# Nanobody edits at the surface of holo-[acyl-carrier-protein] synthase

The target is holo-[acyl-carrier-protein] synthase from Clostridium tetani, the enzyme that attaches a phosphopantetheine arm to acyl carrier protein.

Target sequence: MILGIGIDIIEIIRIKNAIERNSKFMKRVFTEKEIKYFEKINFRHESIAGRFAAKEAIVKALGTGFRNMKITDIEVINDKVGKPLVELKGGALEKIKVYKDVKIHLSISHNRDNAIAYSIIEGECI

Starting nanobody: QVQLVESGGGLVQPGRSLRLSCAASGYISFLYPMAWYRQAPGKQRELVASIDSLGDAKYADSVKGRFTISRDNGKNTVYLQMNSLKPEDTAVYYCNVDDKKYWGQGTQVTVSS

The site is mostly helical. It combines hydrophobic target residues (I10, I15, F25, V29, F52, V59, F66 and I71) with polar and charged ones (R14, R21, N22, R28, E56 and K60). All structures and binding effects described here are computed predictions, not experimental results.

Numbering is sequential along each chain and follows no antibody scheme. Binder positions 27 to 33 lie in CDR1, 52 to 58 in CDR2, and 98 to 101 in CDR3. Residues belong to the binder unless identified as the target's. Each design is made from, and compared with, the incumbent, which is the best design so far and initially the starting nanobody.

## CDR1 and the surface around target E56

Design 1 combines S29P, F30Q and D98E. S29 and the backbone of F30 hydrogen-bond to target E56, the F30 ring lies against target V29, F52 and I71, and D98 forms a salt bridge with target R14. The predicted effect is strongly negative, and no reliable pose emerges. Proline removes a hydroxyl and constrains the loop, while glutamine brings a polar group to a hydrophobic patch; either could be responsible.

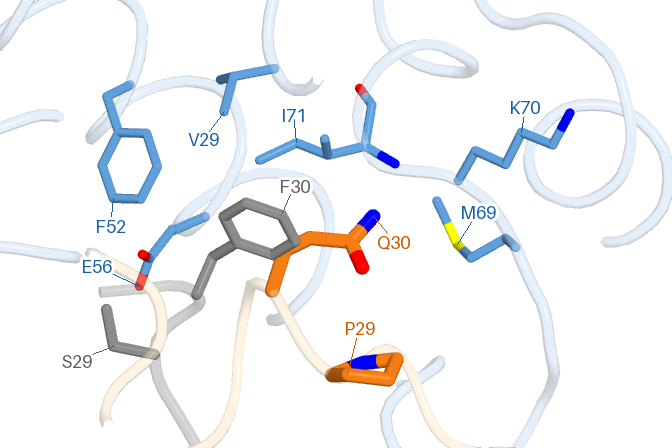
F30Q and S29P near target V29, F52, E56 and I71, with old side chains in gray, new ones in orange and target residues in blue. Only one of the repeated predictions is pictured each time, with dashes for its possible hydrogen bonds; some don't hold up in repeat predictions, and the text doesn't count them.

Design 2 carries Y27K, S29A and L54P. Y27, like S29, hydrogen-bonds to target E56, and its ring rests on target E56, V59, K60 and F66. L54 contacts target N22, F25 and R28. Predicted binding is greatly reduced, with no dependable placement of the binder. Plausible causes include losing both hydroxyls, bringing a positive charge near target K60, and distorting CDR2 with proline.

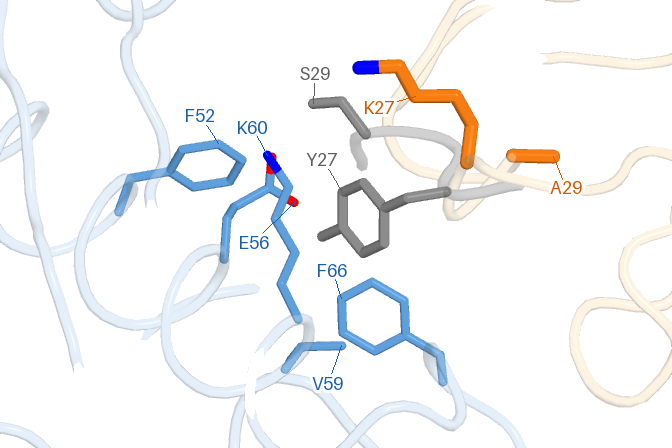
Y27K and S29A, overlaid on the incumbent's pose, near target E56, V59, K60 and F66.

Design 3 makes F30L, at the ring contacting target V29, F52 and I71, and Y32W, at a tyrosine lying against target R14. The pair is predicted to improve binding, and this design becomes the incumbent. L30 keeps the backbone hydrogen bond and meets target F52, F66 and I71, whereas W32 only grazes target R14. The L54 backbone gains a hydrogen bond to target R28. Leucine may let the loop settle more comfortably, although the edits cannot be credited separately.

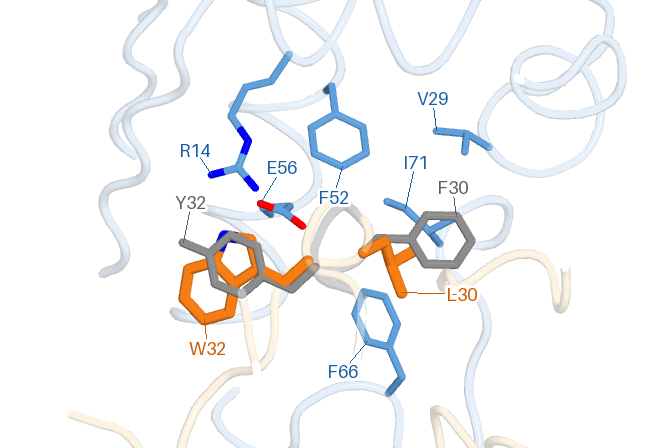
F30L and Y32W with target R14, V29, F52, E56, F66 and I71.

## The interface margins and the helical face

Design 4 introduces I28V, D52S and K100G. I28 brushes target F66, D52 brushes target N22, and K100 has no lasting contact. The predicted effect is positive, and all three edits are carried forward. V28 remains marginal, S52 and G100 make no stable contact, and L30 loses its contact with target F52. These contacts do not explain the gain.

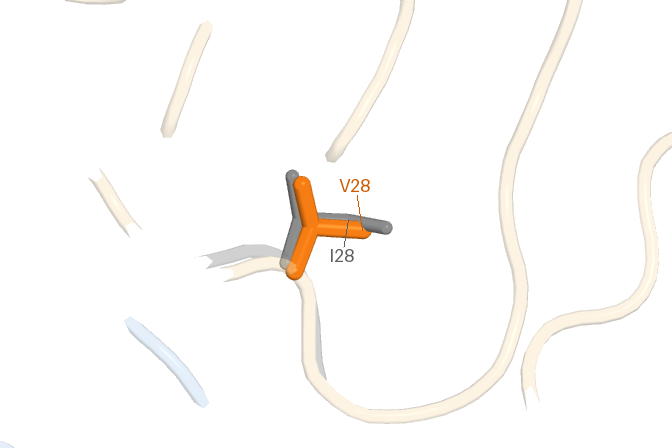
I28V, with no target residue near enough to be drawn.

Design 5 comprises L30F, L54F and K58N. L30 sits against target F66 and I71, L54 lies on target N22, F25 and R28, and K58 has no regular partner. These edits are expected to hurt. Both new rings reach target V29, and F30 adds target F52, but F54 leaves target N22. Two larger side chains may crowd the same region.

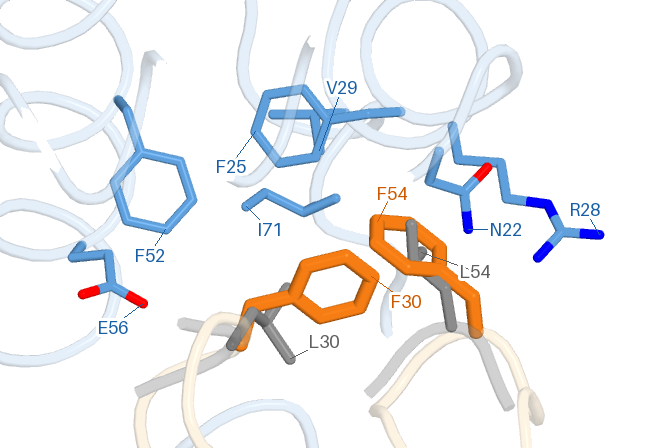
L30F and L54F among target N22, F25, R28, V29 and F52.

Design 6 applies P33F, D99E and K101R to residues without persistent target contacts. Predicted binding is improved, making this the new incumbent. F33 lies against target R21, while E99 and R101 remain unengaged. An aromatic face suits arginine's flat, charged end and aliphatic stem, which offers a likely explanation, though the CDR3 edits may contribute.

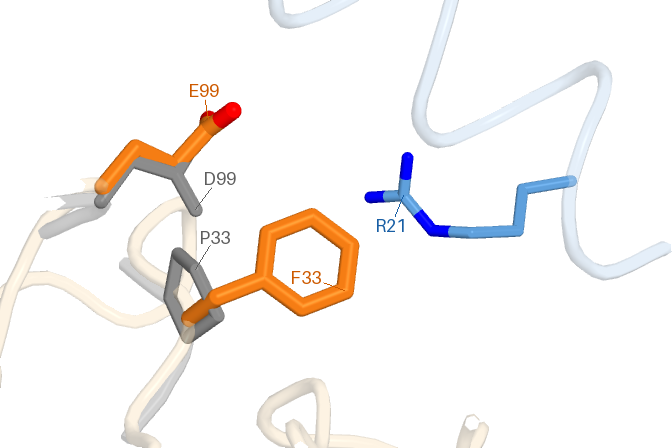
P33F and D99E with target R21.

Design 7 restores three starting residues through L30F, F33P and S52D. L30 contacts target F66 and I71, and F33 rests on target R21, which S52 just reaches. The combination is predicted to impair binding. F30 adds target V29 and F52, D52 grazes target N22, and E99 gains a salt bridge to target R21. These gains apparently fail to offset the missing ring at 33 and the loss of D56's close fit against target N22.

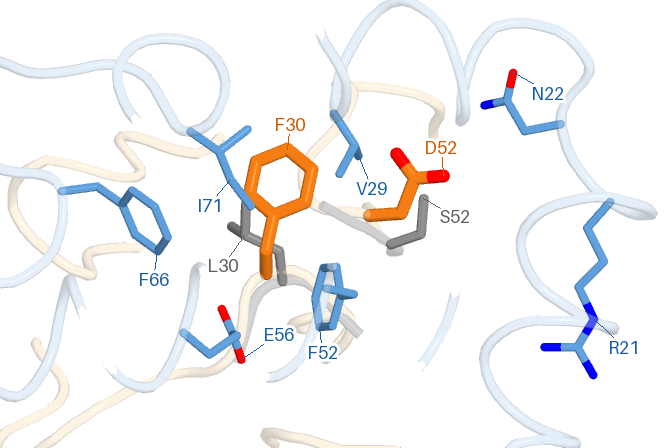
L30F and S52D with target R21, N22, V29, F52 and F66.

## The hydrophobic patch and its neighbours

Design 8 contains Y27D, L31I and S52N. Y27 spans target E56, V59, K60 and F66, L31 nestles among target I10, I15, F25 and F52, and S52 skims target R21. The edits are expected to hurt severely, and the pose becomes uncertain. Aspartate removes the ring and could repel target E56, while the earlier branching of isoleucine may fit the hydrophobic cluster poorly.

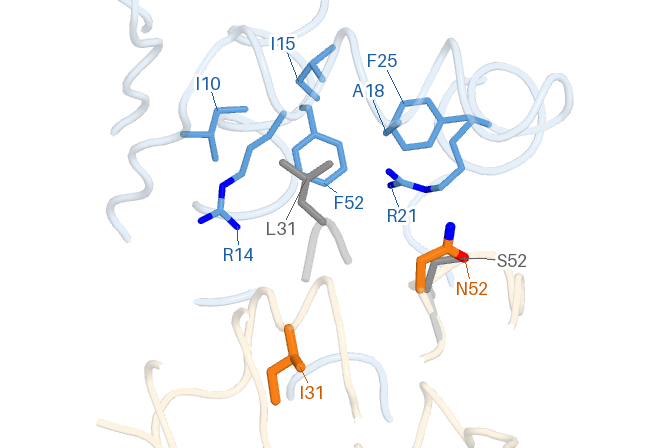
L31I and S52N, overlaid on the incumbent's pose, near target I10, I15, R21, F25 and F52.

Design 9 joins L30Y, L31F and D98L. L30 touches target F66 and I71, L31 occupies the cluster around target F25, and D98 pairs with target R14. Predicted binding is sharply reduced, and no trustworthy complex results. Enlarging adjacent leucines may overfill the patch, and L98 cannot form a salt bridge.

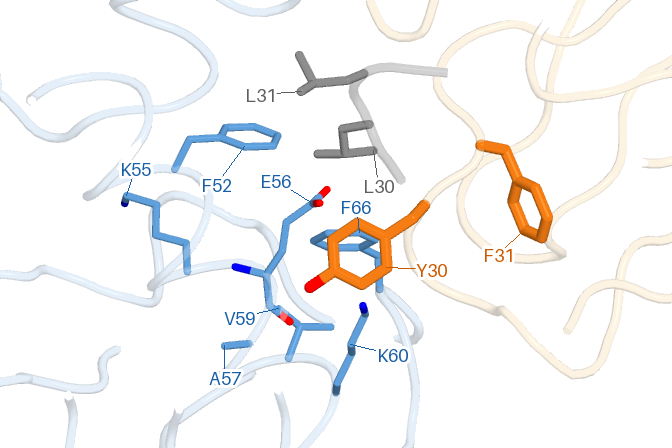
L31F and L30Y, overlaid on the incumbent's pose, near target F52, E56, V59, K60 and F66.

Design 10 makes only L30F and F33P, replacing the leucine on target F66 and I71 and the ring on target R21. The predicted effect is strongly negative. F30 again adds target V29 and F52, while P33 only brushes target R14. Losing the ring against the arginine is a likely cost. Design 7 differs only by also having D52 and suffers less, so aspartate appears to soften the loss in this background.

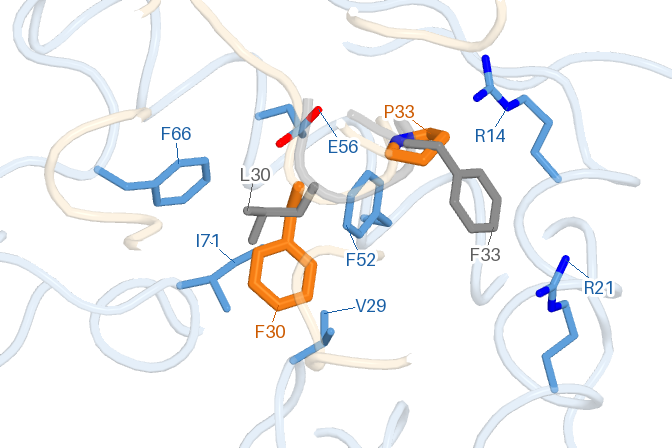
L30F and F33P with target R14, R21, V29, F52 and F66.

## CDR2 and the surface around target R21 and N22

Design 11 pairs S52D with K58N. S52 lightly touches target R21, and K58 has no consistent contact. Predicted binding is reduced. D52 makes only glancing contact with target R21 and N22, and D56 no longer fits closely against target N22. A second carboxylate may disturb D56, although an effect of K58N cannot be excluded.

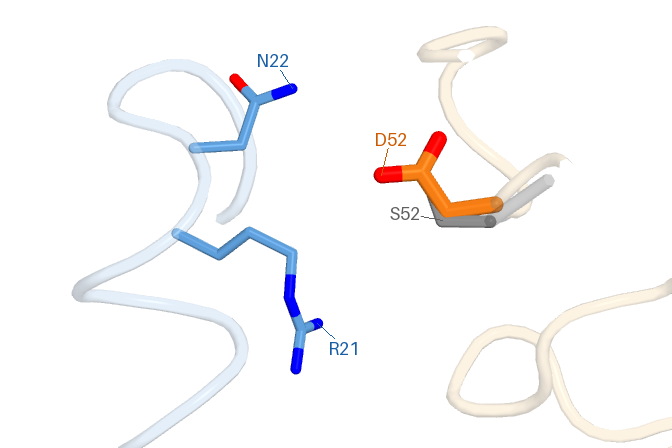
S52D beside target R21 and N22.

Design 12 carries L30A, L31P and D56Y. The leucines cover the hydrophobic patch from target I10 to I71. D56 lies against target R21 and N22, forming a salt bridge with the former and a hydrogen bond with the latter. The edits are predicted to impair binding greatly, leaving no credible pose. They probably remove hydrophobic bulk, strain CDR1 and break a charge pair all at once.

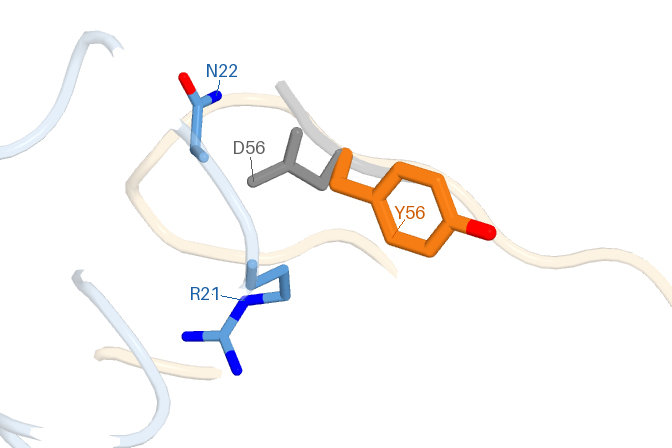
D56Y, overlaid on the incumbent's pose, beside target R21 and N22.

Design 13 makes L30I, next to target F66 and I71, and F33Y, next to target R21. The predicted effect is negative. Both new residues keep the old partners, and I30 adds target F52. E99 gains a salt bridge to target R21 and the L54 backbone a hydrogen bond to target R28, but L54 and D56 both lose their snug contact with target N22. That loosening may outweigh the gains.

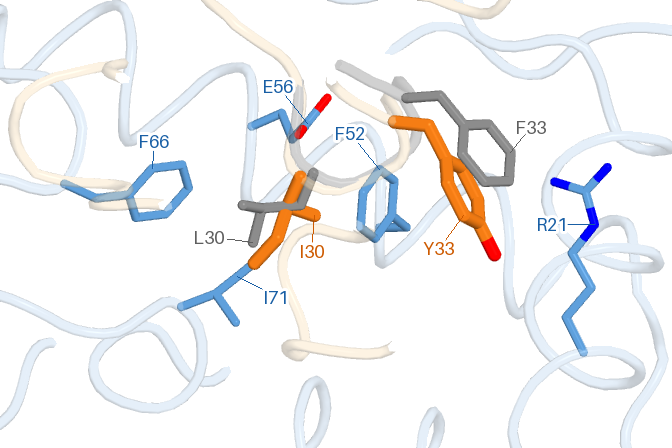
L30I and F33Y with target R21, F52, E56, F66 and I71.

## CDR3 and the target arginines

Design 14 combines L30F, W32D and G100F. L30 rests on target F66 and I71, W32 skims target R14, and G100 has no stable partner. This set is expected to hurt. F30 adds target V29 and F52, and F100 remains unengaged. Target R14 gains a salt bridge with D32 and a hydrogen bond with the L31 backbone, but loses its bridge with D98. The new charge pair thus seems merely to replace an existing one.

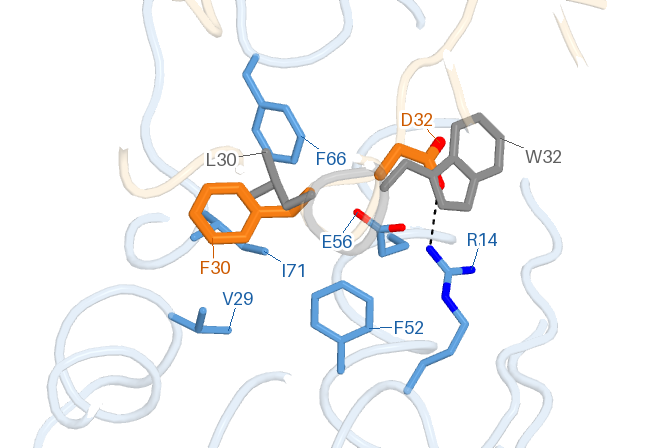
L30F and W32D with target R14, V29, F52, F66 and I71.

Design 15 consists of L30F, E99D and R101K. L30 touches target F66 and I71, while neither CDR3 residue holds a target contact. Predicted binding is reduced. F30 extends to target V29 and F52, and D99 and K101 find no lasting partner. Because the CDR3 edits preserve charge, a poorer fit of phenylalanine is a reasonable inference, though the contacts alone do not show one.

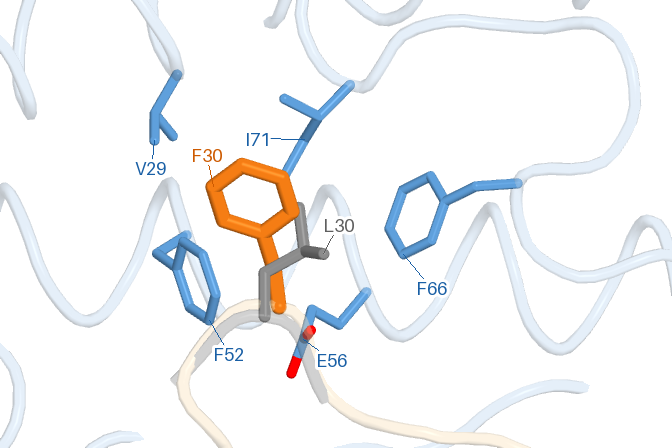
L30F among target V29, F52, E56, F66 and I71.

Design 16 introduces L30F, F33I and S52D, at the leucine on target F66 and I71 and at the ring and the marginal serine beside target R21. The edits are predicted to impair binding. F30 adds its usual contacts. I33, S50 and K58 all meet target R21, and D52 forms a salt bridge with it and a hydrogen bond with target N22. However, D56 loses its hold on target N22, and R101 approaches the like-charged target R14. Displacement and repulsion may together cancel the gains.

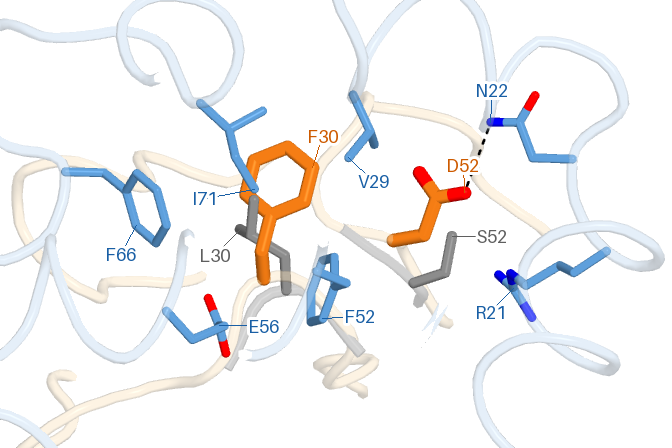
L30F and S52D near target R21, N22, V29, F52 and I71.

Design 17 comprises F33I, D56N and D98Y. F33 lies on target R21, D56 engages target R21 and N22, and D98 pairs with target R14. The predicted effect is large and negative. I33 scarcely reaches target R21, N56 keeps the old contacts except the salt bridge, and Y98 leans on target R14. Although E99 now bridges to target R14, neutralizing both aspartates probably matches this basic surface poorly.

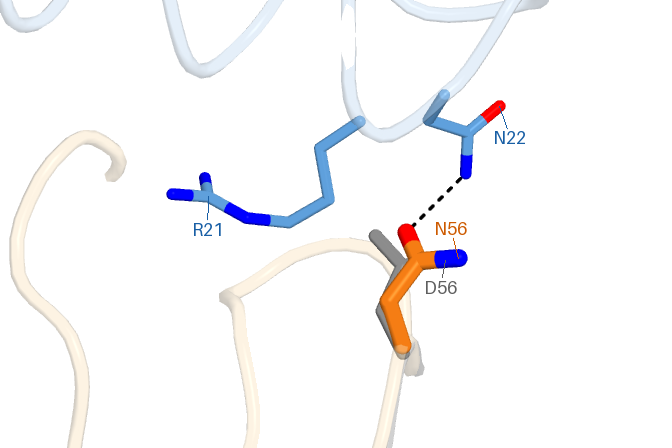
D56N beside target R21 and N22.

## Binder positions 27 and 33

Design 18 makes Y27K, L30V and F33H. Y27 bonds to target E56 and lies along target V59, K60 and F66, L30 meets target F66 and I71, and F33 covers target R21. Predicted binding is greatly reduced, and the binder cannot be placed with confidence. Lysine may be repelled by target K60, while valine and histidine offer less hydrophobic surface.

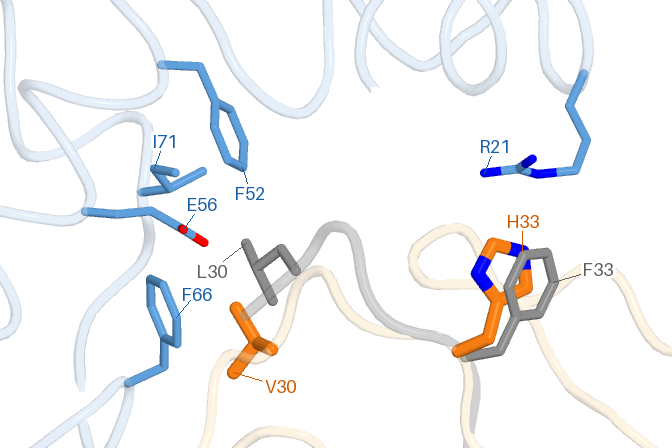
L30V and F33H, overlaid on the incumbent's pose, near target R21, F52, F66 and I71.

Design 19 carries Y27F, F33E and L54N. Y27 hydrogen-bonds to target E56, F33 rests on target R21, and L54 spans target N22, F25 and R28. These edits are expected to hurt substantially. F27 retains the ring contacts without the hydrogen bond, E33 finds no stable partner, and N54 keeps only target R28. D56 also loosens against target N22. The losses probably add up, and an opposite charge alone does not appear sufficient to engage target R21 from position 33.

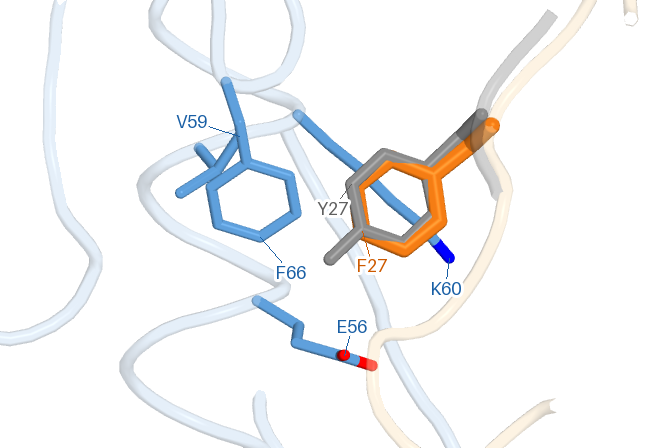
Y27F with target E56, V59, K60 and F66.

## The whole interface

Design 6 is the best overall, with a confidently modelled interface and predicted binding far better than that of the starting nanobody. It carries I28V, F30L, Y32W, P33F, D52S, D99E, K100G and K101R.

Final sequence: QVQLVESGGGLVQPGRSLRLSCAASGYVSLLWFMAWYRQAPGKQRELVASISSLGDAKYADSVKGRFTISRDNGKNTVYLQMNSLKPEDTAVYYCNVDEGRYWGQGTQVTVSS

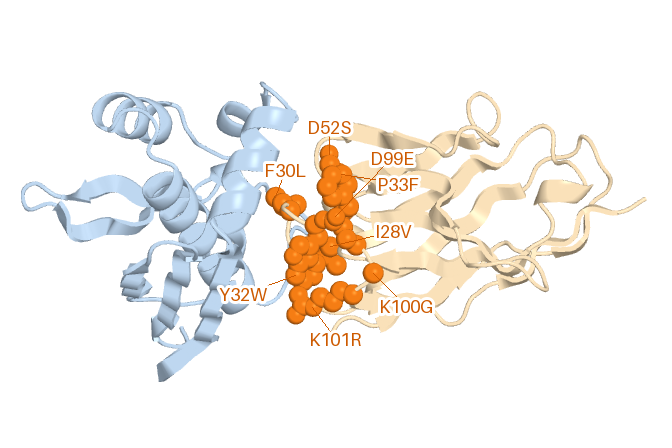
The final complex, with the target in pale blue, the binder in pale orange and side chains that differ from the start as orange spheres.

The predictions favor a CDR1 that combines hydrophobic fit with hydrogen bonds to target E56. Tyrosine at 27 supplies a ring and a hydroxyl, serine at 29 adds a hydrogen bond, leucine at 30 meets target F66 and I71, and leucine at 31 sits among target I10, I15, F25 and F52. Around this core, they favor phenylalanine at 33 against target R21, leucine at 54 across target N22, F25 and R28, and aspartates at 56 and 98 paired with target R21 and R14, respectively.

Because edits always come in groups, these preferences are inferred. Designs fare worse in the predictions when they put a charge at 27, resize or reshape the contacting leucines, place proline at contact positions, neutralize D56 or D98, or loosen the fit against target N22. Extra contacts are no guarantee of improvement: phenylalanine at 30 touches more of the target than leucine does, yet every design that restores it has reduced predicted binding.